User: Which surface of the DUF5678 domain-containing protein does this 92-residue minibinder cover?

Target: MTKFERLNSVLGYEFDRYVMEHPDFAEKIPPGAIVVLQMEGEDAFNKWARNIAELHRGKDEPILFVQVKGLRPPKSRLIRPVISKSA

Starting binder: SLEEELEEYAKDPDADDEFMYVFWELLEEVIDEAEKEGLATIDNVADALLGRMSQLMQDKLKRILEEEEKFAEEAGYKAIDPIFDTILEKLQ

Here is the predicted structure of the unmutated complex.
Amino acid sequence: MTKFERLNSVLGYEFDRYVMEHPDFAEKIPPGAIVVLQMEGEDAFNKWARNIAELHRGKDEPILFVQVKGLRPPKSRLIRPVISKSA
Amino acid sequence: SLEEELEEYAKDPDADDEFMYVFWELLEEVIDEAEKEGLATIDNVADALLGRMSQLMQDKLKRILEEEEKFAEEAGYKAIDPIFDTILEKLQ
């Protein structure tokens, strides 16, 4: 199901960003791990993601399950904007 | 439109996150359209998606995906991502 594939791609992208930003978290990832994201409340997706990972895992590739509560909404990148009457 | 927004962020070298946010919305729209037509395979969705993207958008997407793949490789992990694998194959 392509909607599951889309969610998986979104979560994978955000996971990579999180790892980039948090070196202490990155140190906990076993070398060679296949990372499988699991999202609270998404039972059908979670089952699909586990199955696809098992179908593709190699002999020496541990599966690391990463539990997340959800996705934060996008945030404005403006730094303390100030309204003024004139430039 | 999504295509106009995506092109605008494709031109901005500091807007990778904004580009990917709009890209996810475009991908969702393509999936929804393909499902209504009974054609929602990964291959068909990837073709339809890329057919709506300019060369500039495609070039930026390729760079972002390659950088993500390289980061994960250097960090020592990988993910199973059939859509991204298919997109990257078609962008070669």

Advisor: It covers the target's helical face from T2 to M20, the loop and strand from I29 to V35, and nearby residues including I52 and H56. All structures and binding outcomes here are computed rather than measured, and may be mistaken.

User: Is it true that Y77H/D81Q binds more poorly than the starting design?

Advisor: Yes, predicted binding is far poorer. In the binder's loop, Y77 originally rests against target F15, V19, I29 and V35 and hydrogen-bonds to D16, while binder D81 bonds to target S9. The variant cannot be placed reliably, so neither mutation can be singled out.

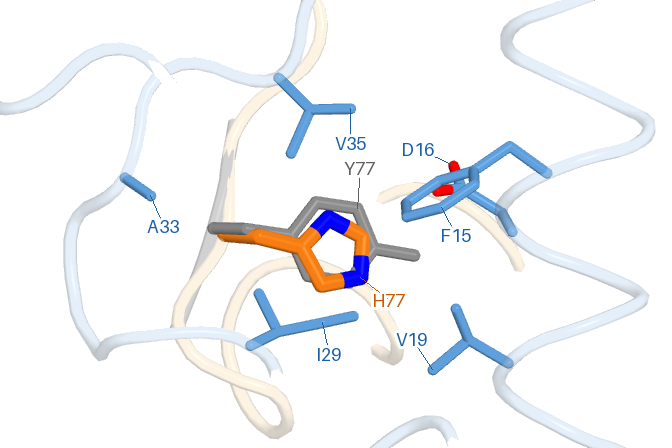
Y77H beside target F15, D16, V19 and V35, with the old side chain gray, the new one orange and target residues blue. Each close-up shows one of several predicted models, with close polar atoms joined by dashes; the description keeps to bonds found in a majority of the models.

User: Does D17M/D32Q/I80K improve recognition of the target?

Advisor: No, predicted recognition worsens greatly, leaving no dependable pose. The mutations remove helix 2 acids that paired with target R17 and K3, and put a charge where the binder's loop met target I34, I52 and H56. Any of these could contribute.

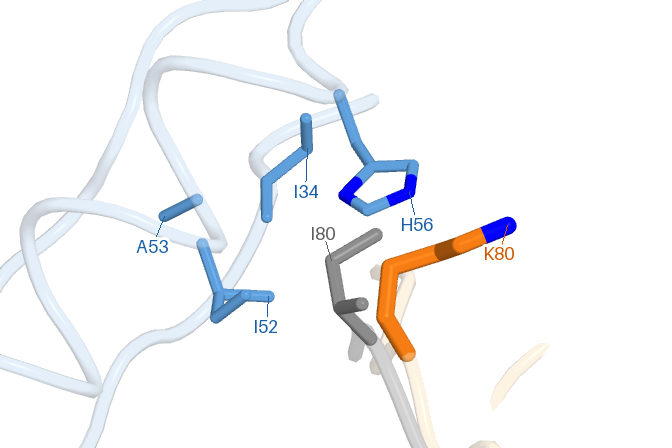
I80K beside target I34, I52 and H56.

User: Should I42T/E68R be avoided?

Advisor: No, it boosts predicted binding and becomes the current lead. On binder helix 4, E68 sat near the similarly charged target D16, whereas arginine forms a salt bridge with it. On helix 3, T42 keeps contact with target E5 and adds a hydrogen bond. Both plausibly suit these acidic neighbours.

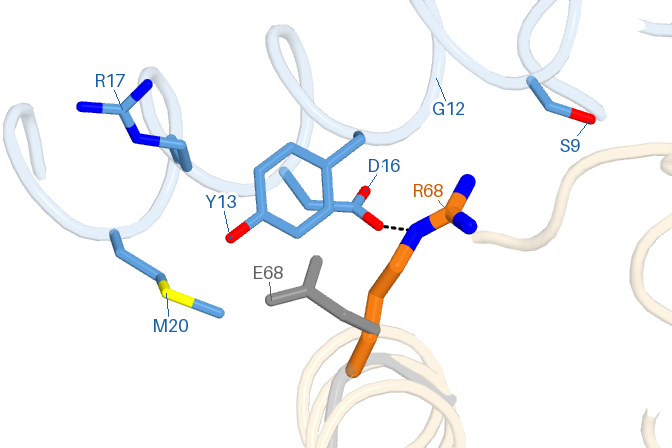
E68R beside target Y13, D16 and R17.

User: Is the W24F/A72Q version a better binder than the current lead?

Advisor: Yes, it is predicted to be better, and both mutations carry forward. On binder helix 2, F24 preserves tryptophan's packing against target S9, V10 and Y13. On helix 4, Q72 hydrogen-bonds to target D16, where alanine had no steady contact. That bond may help, although this round doesn't isolate it.

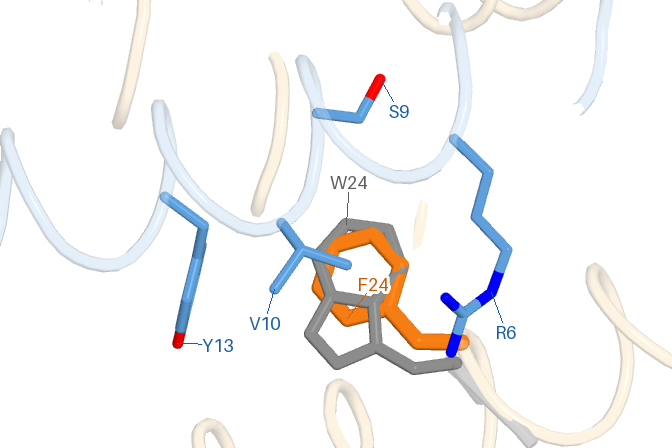
W24F beside target R6, S9, V10 and Y13.

User: Could E28Q/F84L give a tighter hold?

Advisor: No, the modelled hold stays similar, so the lead stands. Binder position 28 trades its salt bridge with target R6 for a hydrogen bond, and leucine on helix 5 touches target S9 as phenylalanine did.

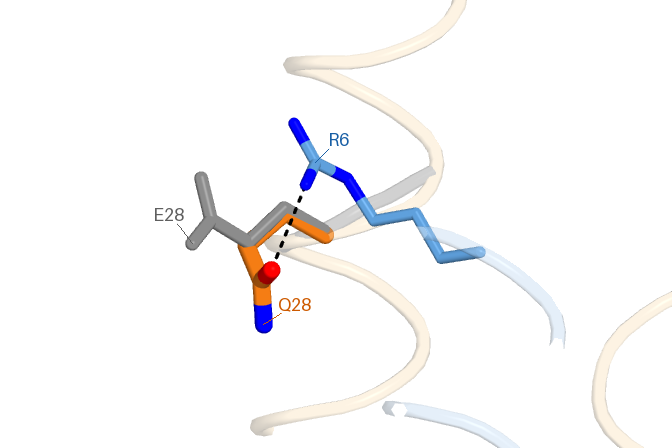
E28Q beside target R6.

User: Does D16T/I83Q do anything to binding?

Advisor: Not really, it is predicted to be neutral and isn't kept. Binder position 16 only grazes target Y13 either way. Binder I83 lay against target E5 and R6, while glutamine merely brushes E5 and S9, suggesting that this packing matters little.

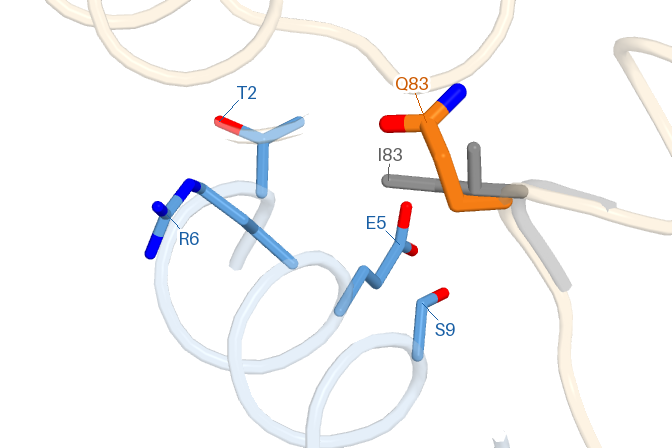
I83Q beside target E5, R6 and S9.

User: Does E28D/F84L bind more poorly than the current lead, as my colleague thinks?

Advisor: No, predicted binding is comparable, and the lead stays. Binder D28 pairs with both target K3 and R6, but binder E35 loses its bridge to K3, perhaps cancelling the gain. The leucine again meets target S9.

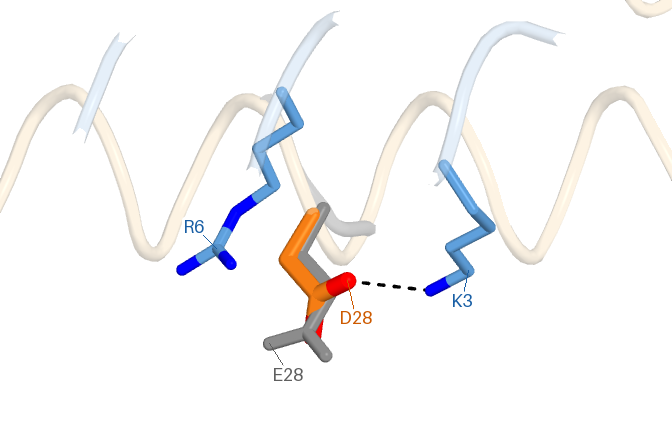
E28D beside target K3 and R6.

User: Does L27D/E28Q confer improved recognition?

Advisor: No, computed recognition is about the same, so neither is kept. Both helix 2 positions still lie against target R6, although the salt bridge from binder position 28 disappears. This patch seems tolerant of polar replacements.

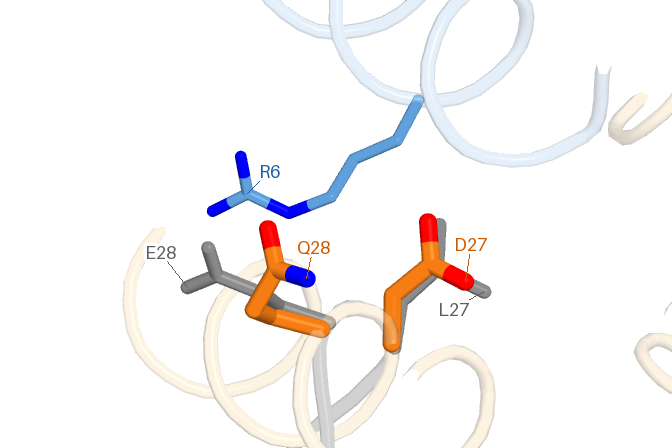
L27D and E28Q beside target R6.

User: Should I avoid E18Y/M20F/F71W?

Advisor: Yes, predicted binding drops. Binder Y18 newly reaches target S76 and R77, F20 retains target Y13, and W71 adds target D16 to its contacts with V19 and M20. Binder D17 stops packing against target R17, but the contacts, mostly gains, don't clearly explain the decline.

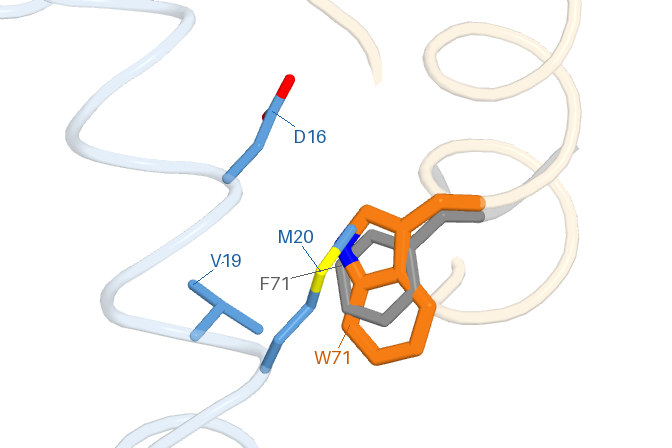
F71W beside target D16, V19 and M20.

User: Is D17A/G76S a better binder than the current lead?

Advisor: No, they are predicted to be on par, and the lead remains. Alanine on helix 2 gives up a salt bridge to target R17 and a hydrogen bond to Y13. The loop serine keeps the backbone bond to target G32 and adds contact with P31, possibly compensating.

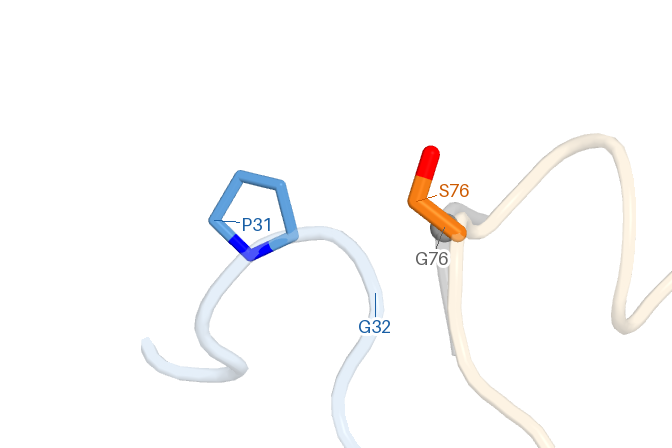
G76S beside target P31 and G32.

User: Could F24K/L27D tighten the binder's hold?

Advisor: No, the expected hold is far looser. Lysine pairs with target E14 but abandons the ring's packing on S9, V10 and Y13, while binder D27 scarcely reaches target R6. Since L27D was tolerated alongside E28Q, losing the aromatic ring is the likelier cause.

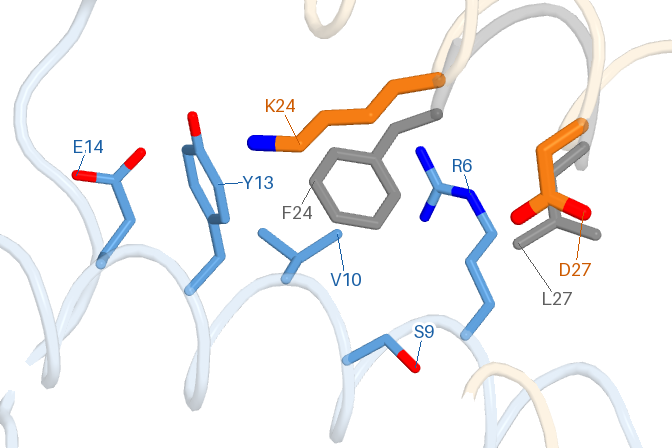
F24K and L27D beside target R6, V10, Y13 and E14.

User: Does R68H/A79F/F84N affect binding at all?

Advisor: Yes, it strengthens predicted binding and becomes the current lead. In the binder's loop, A79 only skimmed target V35, whereas phenylalanine settles against N8, G12 and L37. Binder H68 exchanges the salt bridge to target D16 for a hydrogen bond and adds packing on target Y13 and M20. Binder N84 largely withdraws from target S9. The added packing may explain the gain, but no mutation earns sole credit.

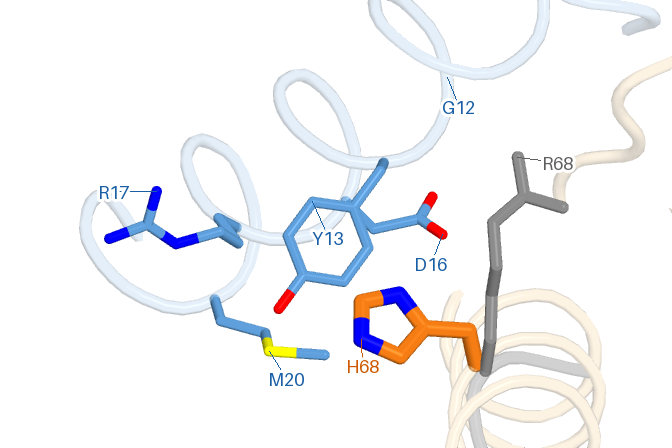
R68H beside target Y13, D16 and M20.

User: Is my colleague right that E35D/H68Y binds more poorly than the current lead?

Advisor: No, computed binding is comparable, and the lead is unchanged. The shorter acid on helix 2 hardly reaches target K3. Tyrosine loses the hydrogen bond to target D16 but keeps histidine's packing and adds target R17, so that bond appears replaceable.

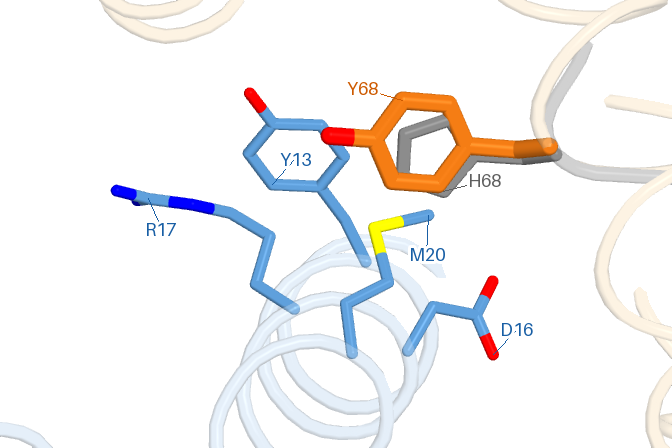
H68Y beside target Y13, D16, R17 and M20.

User: Does T42N/Y77I improve recognition?

Advisor: No, predicted recognition worsens sharply. Binder N42 still bonds to target E5 but no longer packs against it. Isoleucine touches the same four hydrophobic target residues as tyrosine, yet cannot hydrogen-bond to target D16. Hydrophobic contact alone may be insufficient there, though T42N could share the blame.

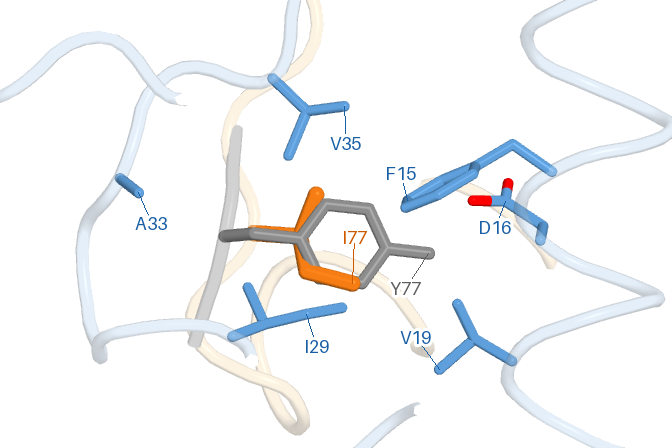
Y77I beside target F15, D16, V19, I29 and V35.

User: Should M20E/L27E be avoided?

Advisor: Not necessarily; it is neutral in the predictions, though not carried forward. The two glutamates on helix 2 preserve the old contacts with target Y13 and R6 respectively, presumably through the nonpolar parts of their side chains.

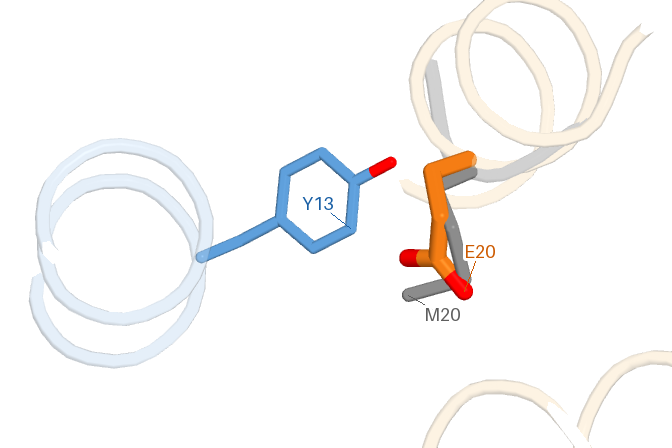
M20E beside target Y13.

User: Could V45H/Y77V give a tighter hold on the target?

Advisor: No, the modelled hold is much looser. On binder helix 3, H45 stays against target T2 and adds a hydrogen bond to E5. Valine in the loop retains target I29 and V35 but loses F15, V19 and the bond to D16. An underfilled pocket is a plausible cause.

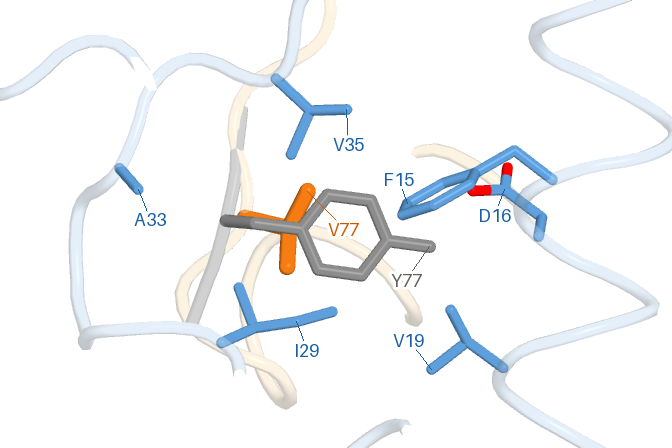
Y77V beside target F15, D16, V19, I29 and V35.

User: Which design ranks best overall?

Advisor: The one carrying W24F/I42T/E68H/A72Q/A79F/F84N, which is predicted to bind far better than the start.

Final binder: SLEEELEEYAKDPDADDEFMYVFFELLEEVIDEAEKEGLATTDNVADALLGRMSQLMQDKLKRILEEHEKFQEEAGYKFIDPINDTILEKLQ

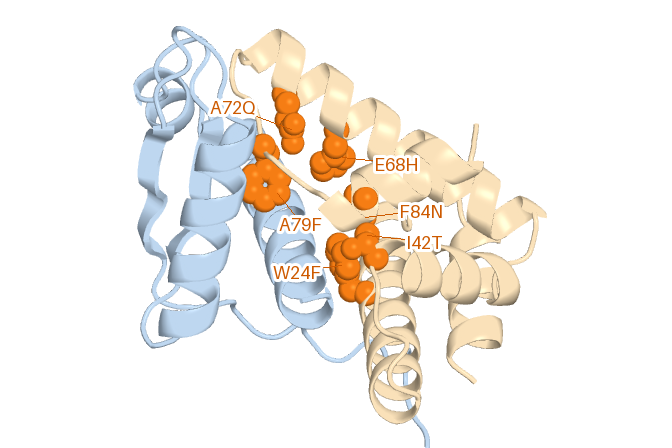
The final complex, with the target pale blue, the binder pale orange and side chains that differ from the start as orange spheres.

User: What does this target want from a binder?

Advisor: The predictions favor a binder loop that pairs its backbone with target G32, A33 and V35 and presents large hydrophobic side chains: Y77, F79 and I80. Tyrosine suits position 77 by combining packing with a bond to target D16. Every variant replacing it fares far worse, although each carries another mutation.

They also favor an aromatic ring at binder position 24, against target V10 and Y13, and polar partners for the target's acids: binder H68 and Q72 for D16, and T42 for E5. Tyrosine also serves at 68. Binder positions 20, 27, 28, 83 and 84 appear more forgiving.

With the caution that these mutations come in groups, the predictions argue against an acid at binder position 68, lysine at 24 or 80, enlarging 18, 20 and 71 together, and giving up Y77.